Minibinder designs against a DUF1508 domain-containing protein from Kangiella

Target sequence: MSKFSVIAGSFPTGAGRFTIRNFTLPGDDNHYLCETVSAQQIDLISNRQSHYQPILEAEANAEALPKLSDKNQAIFLARLKDGRSFVAASDHATFHKILKALEQQTDVALEISSSAA

Starting binder sequence: SLLGISEEDLRDFLEQINEMFRRAGIRPLTEEEFRRFLREQAKVLERYGLGGPNLAYNMHRIAMEAVNRVVRRGESAEALPRVFEEVAREAAAA

All structures and changes in binding described here come from a model's prediction of each variant's interface, not from measurement.

Design 1. N68R, in the binder's third helix, is computed to be unfavorable. In the parent, the best design so far, N68 rests against target Y32. With arginine there, the model cannot place the binder with confidence, so there are no reliable new contacts to compare. A long, charged side chain may be more than this site can accommodate.

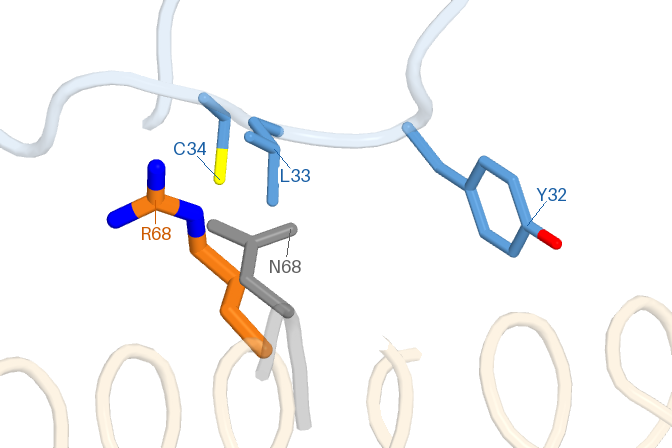
N68R beside target Y32, L33 and C34, with the old side chain in gray, the new one in orange and target residues in blue. Here and below, any dashes link polar atoms that lie close in one sampled model; only those that persist from model to model count as bonds in the text.

Design 2. R61E, also in helix 3, leaves predicted affinity about the same. Arginine only grazes target N22 and T36, and glutamate does likewise, while binder R23 comes to lie against target Y32. Since the charge can be reversed without evident cost, the parent probably depends little on it.

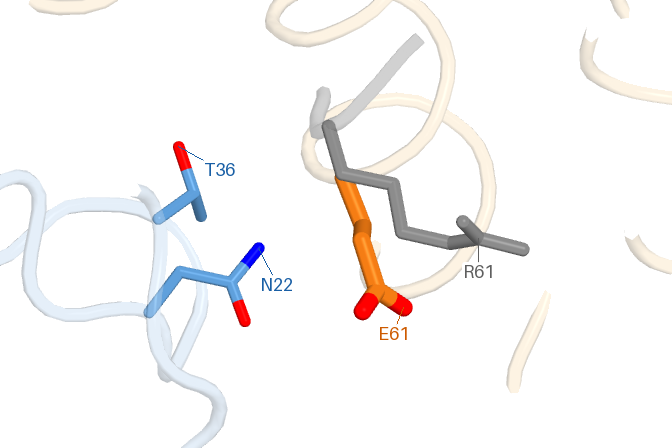
R61E with target N22 and T36.

Design 3. E15Y, in helix 1, comes out level with the parent in the prediction. E15 touches target M1 and forms a salt bridge with target R17, whereas tyrosine simply leans on R17. Binder E19 also loses its bridge to R17, while binder Q16 gains a hydrogen bond to target T19 and binder R23 meets target Y32. Either the new contacts compensate or those charge pairs contribute little.

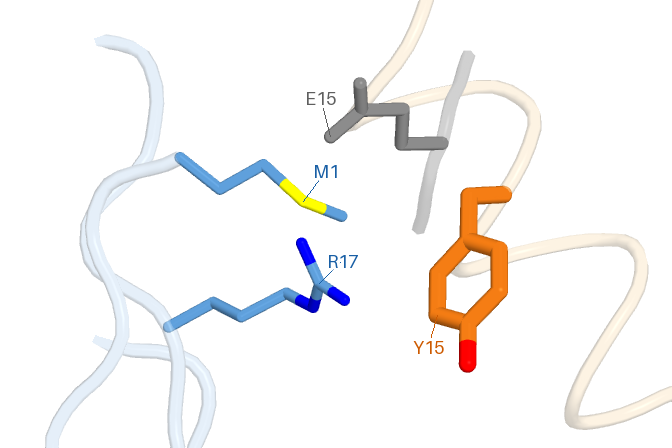
E15Y with target M1 and R17.

Design 4. With N68W, predicted affinity decreases. The asparagine's contact with target Y32 gives way to a complex whose arrangement is uncertain. Tryptophan might seem a natural partner for a tyrosine, but it fares as arginine does. The two differ in charge and share large size, which suggests that room is limited at this point on helix 3.

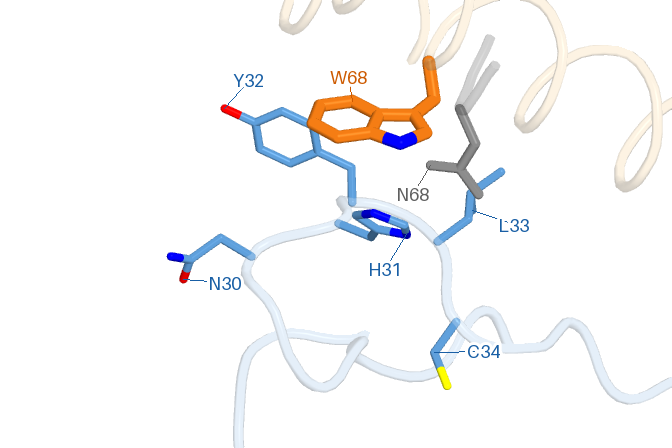
N68W with target residues N30 through C34.

Design 5. E8K, near the start of helix 1, is computed to be neutral. The glutamate only brushes target K97, and the lysine finds no lasting partner. Binder R23 again picks up target Y32. Like charges could repel here, but the position seems too peripheral for that to matter.

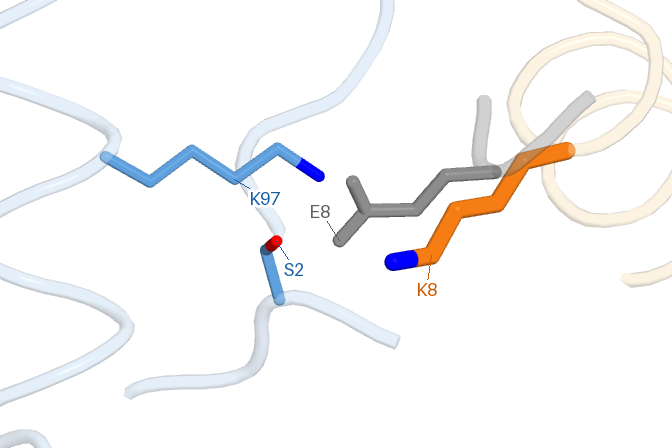
E8K with target S2 and K97.

Design 6. D9F makes no appreciable difference to predicted affinity. In helix 1, D9 lies against target I20 and pairs with target K97. Phenylalanine gives up the salt bridge and covers target T19 and I20. Binder A56 also reaches I20, but binder F13 and H60 lose it, so the ring appears to redistribute the packing around this hydrophobic residue without improving it.

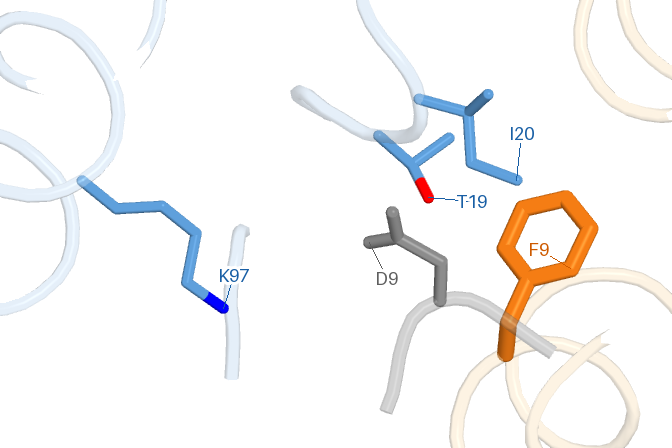
D9F with target T19, I20 and K97.

Design 7. For H60T, in helix 3, the prediction is essentially unchanged. Histidine sits against target T19 and I20 and hydrogen-bonds to target N22. The smaller threonine touches I20 and N22 without that bond, and binder F13 takes up the contact with T19. The hydrogen bond looks dispensable, at least when the surface stays covered.

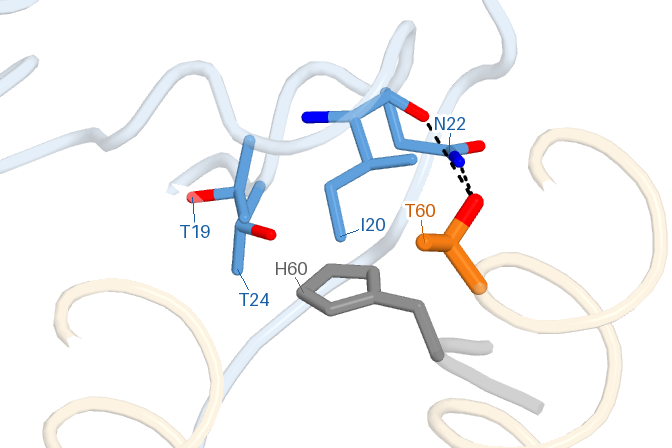
H60T with target T19, I20, N22 and T24.

Design 8. E8Q comes out neither ahead nor behind in the prediction. Removing the charge trades a faint contact with target K97 for an equally faint one with target M1. Elsewhere, binder D12 loses its salt bridge to target R17, and binder R23 gains target Y32. As with lysine, there is no sign that position 8 needs an acid.

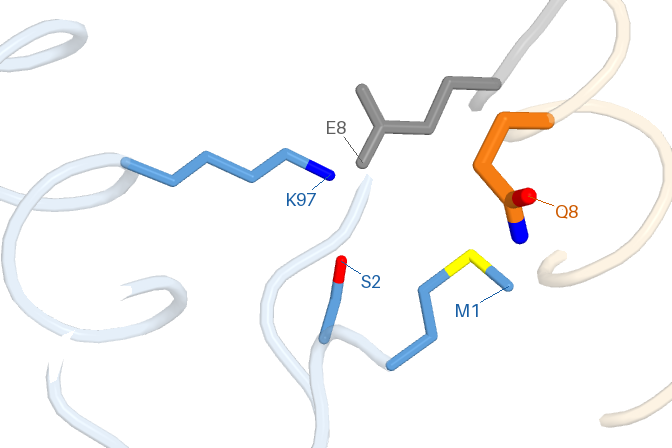
E8Q with target M1, S2 and K97.

Design 9. M64K, in helix 3, comes out behind in the prediction. Methionine makes only a glancing contact with target C34, yet the lysine variant has no dependably modelled binding arrangement. That light contact does not explain the loss. Possibly the charge is hard to accommodate near the target's strands, or methionine supports the binder's own fold.

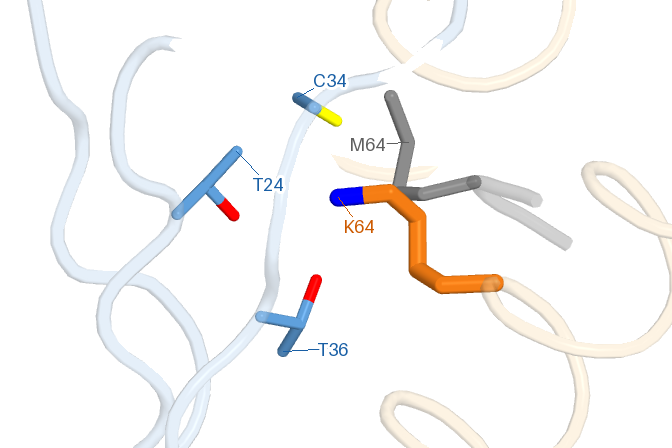
M64K with target T24, C34 and T36.

Design 10. R23H, in helix 1, has no clear effect on predicted affinity. Neither the parent's arginine nor the histidine holds a consistent contact with the target. R23 does reach target Y32 in several other designs, but those also match the parent, so that contact seems to be worth little on its own.

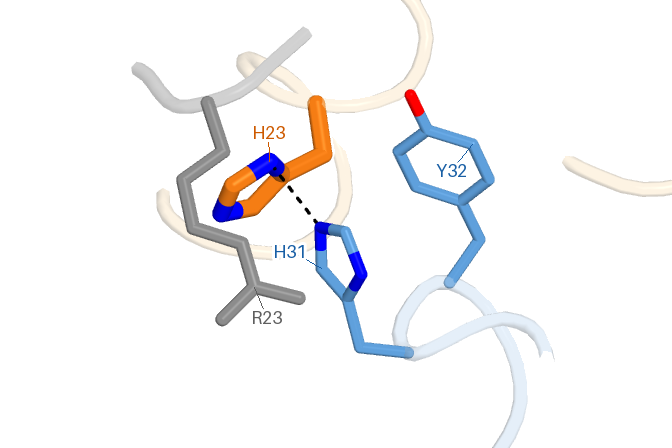
R23H with target H31 and Y32.

Design 11. With E15S, predicted affinity holds steady. The glutamate's contact with target M1 and salt bridge to target R17 are replaced by a hydrogen bond from serine to R17. Binder D12 adds a hydrogen bond to R17 that involves the backbone. A small, uncharged polar group appears to serve as well as the acid here.

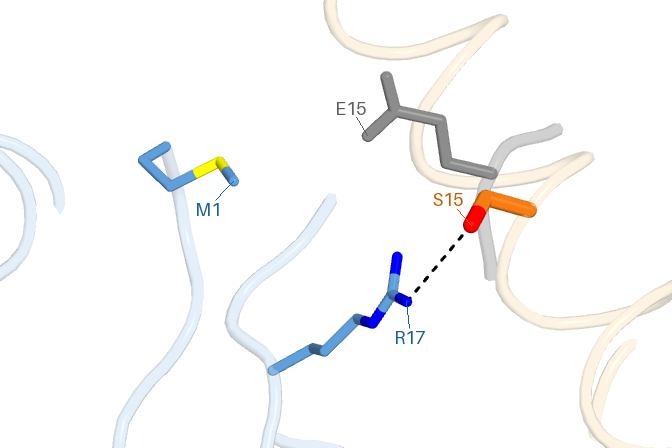
E15S with target M1 and R17.

Design 12. E19L, one turn further along helix 1, is computed to be neither favorable nor unfavorable. The salt bridge from E19 to target R17 disappears, and leucine stays largely clear of the target. Binder Q16 gains a hydrogen bond to target T19. With binder D12 and E15 still available to R17, this acid may be redundant.

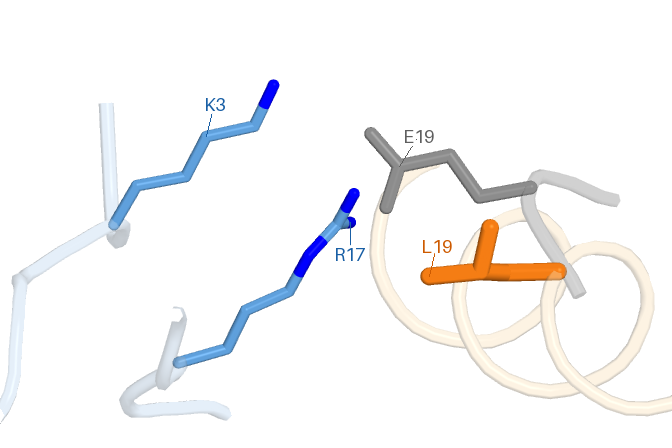
E19L with target K3 and R17.

Design 13. I5P, in the loop before helix 1, ties with the parent in the prediction. Proline lies against target I20 just as isoleucine does. Binder E15 adds packing against target R17, and binder R23 against target Y32. The loop apparently tolerates proline's restricted backbone, and the ring supplies a nonpolar surface of its own.

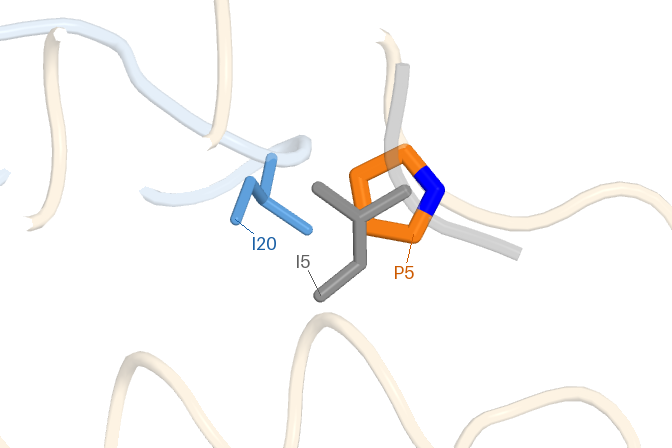
I5P with target I20.

Design 14. E19Y leaves predicted affinity where it is. Like leucine, tyrosine gives up the salt bridge to target R17 and forms no persistent contact in its place. Binder Q16 hydrogen-bonds to target T19 and binder R23 pairs with target D29, while binder F13 loses target I20. The ring seems to have no surface to use from this position.

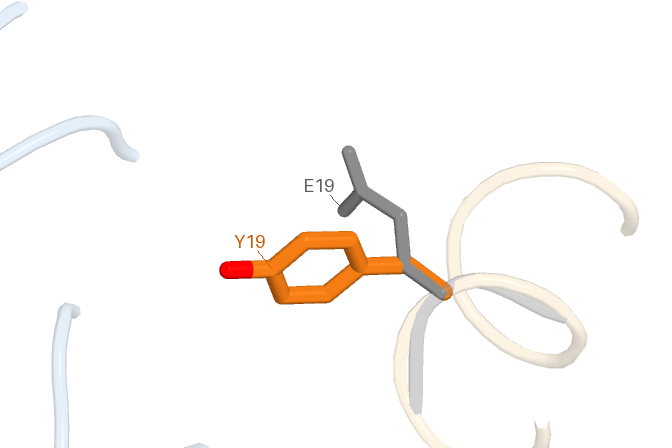
E19Y, with the old binder laid onto the new pose and no target residue near enough to be drawn.

Design 15. I5E is computed to be neutral. Glutamate keeps the isoleucine's contact with target I20, perhaps through the nonpolar part of its side chain. Binder D9 loses I20, and binder M64 settles against target C34. Since proline and an acid both serve, this loop position does not appear to need a branched hydrophobic residue.

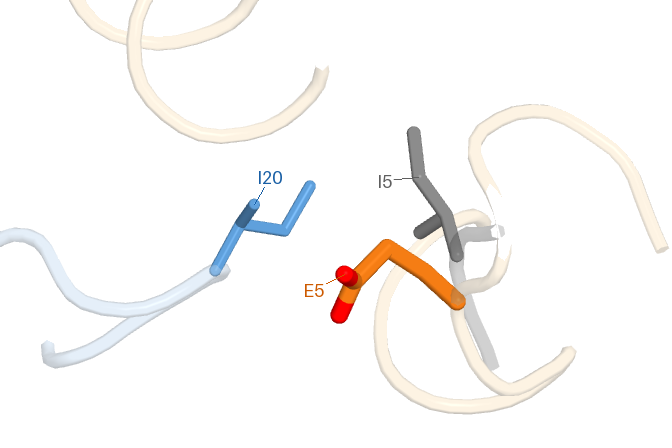
I5E with target I20.

Design 16. R72L, in helix 3, produces no real shift in predicted affinity. Arginine lies along target Y32, while leucine touches the flanking H31 and L33 instead. One contact with this target loop seems to substitute for another, with no evident advantage from the more hydrophobic side chain.

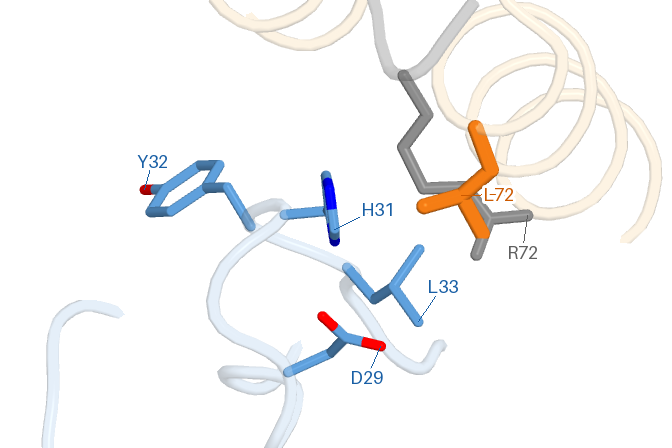
R72L with target D29, H31, Y32 and L33.

Design 17. E15Q comes out even with the parent in the prediction. Glutamine keeps the glutamate's shape but loses its contact with target M1 and its salt bridge to target R17, which it now only skims. Binder R23 once more meets target Y32. Together with tyrosine and serine, this argues that the charge at position 15 is optional.

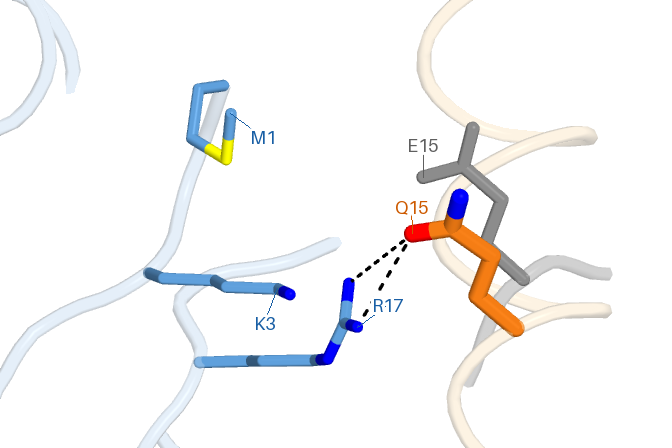
E15Q with target M1, K3 and R17.

Design 18. With Y57E, in helix 3, predicted affinity increases greatly. Tyrosine rests against target N22 and S38. Glutamate lies against target R21, makes a backbone-mediated hydrogen bond with N22 and hydrogen-bonds to S38. Binder R61 now sits firmly against target T36, while binder D9 loses its salt bridge to target K97. The likely explanation is that a slimmer, acidic side chain suits this polar pocket beside an arginine, adding directional bonds where the ring offers only packing. Y57E is carried forward in the new parent.

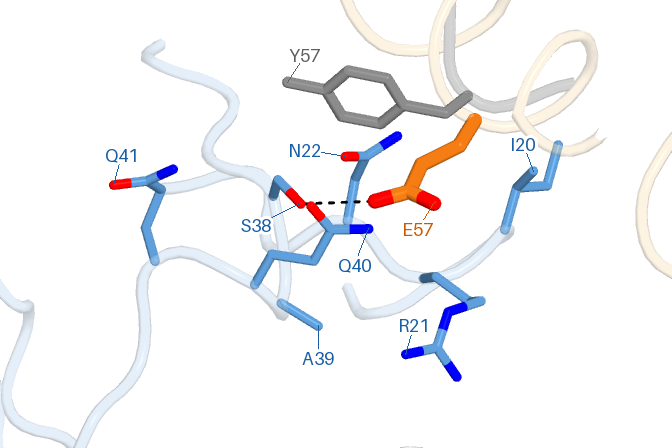
Y57E with target I20, R21, N22 and S38 through Q41.

Design 19. N68V, made on the Y57E parent, is computed to be favorable. In this parent, N68 touches target L33 and C34 and hydrogen-bonds to the C34 backbone. Valine gives up the bond but stays against C34, and binder M20 gains a contact with target Y32. A compact nonpolar residue plausibly fits this partly hydrophobic patch without the crowding suspected for arginine and tryptophan, although those were tested before Y57E. N68V is kept.

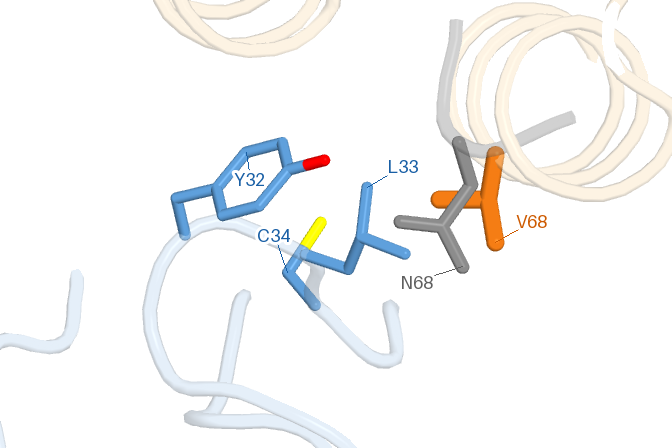
N68V with target Y32, L33 and C34.

The best design overall is Y57E+N68V, which comes out far ahead of the start in the prediction and has a confidently modelled interface.

Final binder sequence: SLLGISEEDLRDFLEQINEMFRRAGIRPLTEEEFRRFLREQAKVLERYGLGGPNLAENMHRIAMEAVVRVVRRGESAEALPRVFEEVAREAAAA

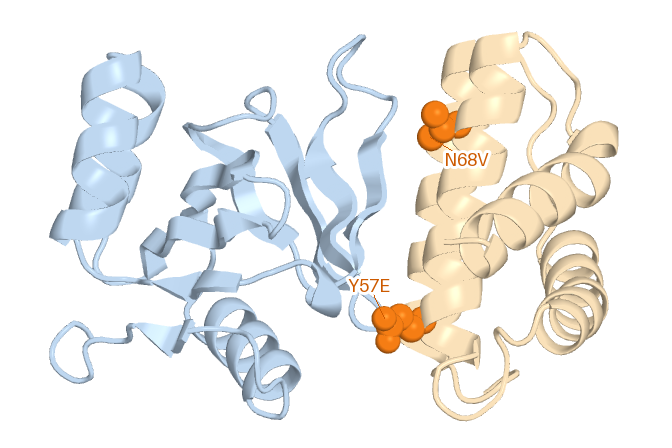
The whole final complex, with the target in pale blue, the binder in pale orange and the side chains that differ from the start as orange spheres.

Against this target, the predictions favor attention to helix 3, above all glutamate at binder position 57. In the final model it forms a salt bridge with target R21 and hydrogen bonds with target N22 and S38. Nearby, binder H60 contacts target I20 and N22, and binder R61 lies across target T36 and S38. Positions 60 and 61 accept threonine and glutamate respectively, though only in tests on the starting design.

The other favored feature is a small hydrophobic side chain at binder position 68. V68 meets target C34 within a patch where binder M20 covers target Y32, L33 and C34, and binder V71 covers Y32 and L33. Binder R23 and R72 border the patch, reaching target Y32 and D29 respectively. M20 and V71 are never varied, so their importance is inferred from contacts alone.

Helix 1 and the preceding loop complete the interface, with binder I5 and D9 against target I20 and binder D12, Q16 and E19 around target R17. Positions 5, 8, 9, 15, 19 and 23 tolerate the changes tried but gain nothing in the prediction, even from aromatic rings, and 12 and 16 are untested. The predictions favor keeping E57, V68 and M64, and avoiding bulky residues at 68 and lysine at 64.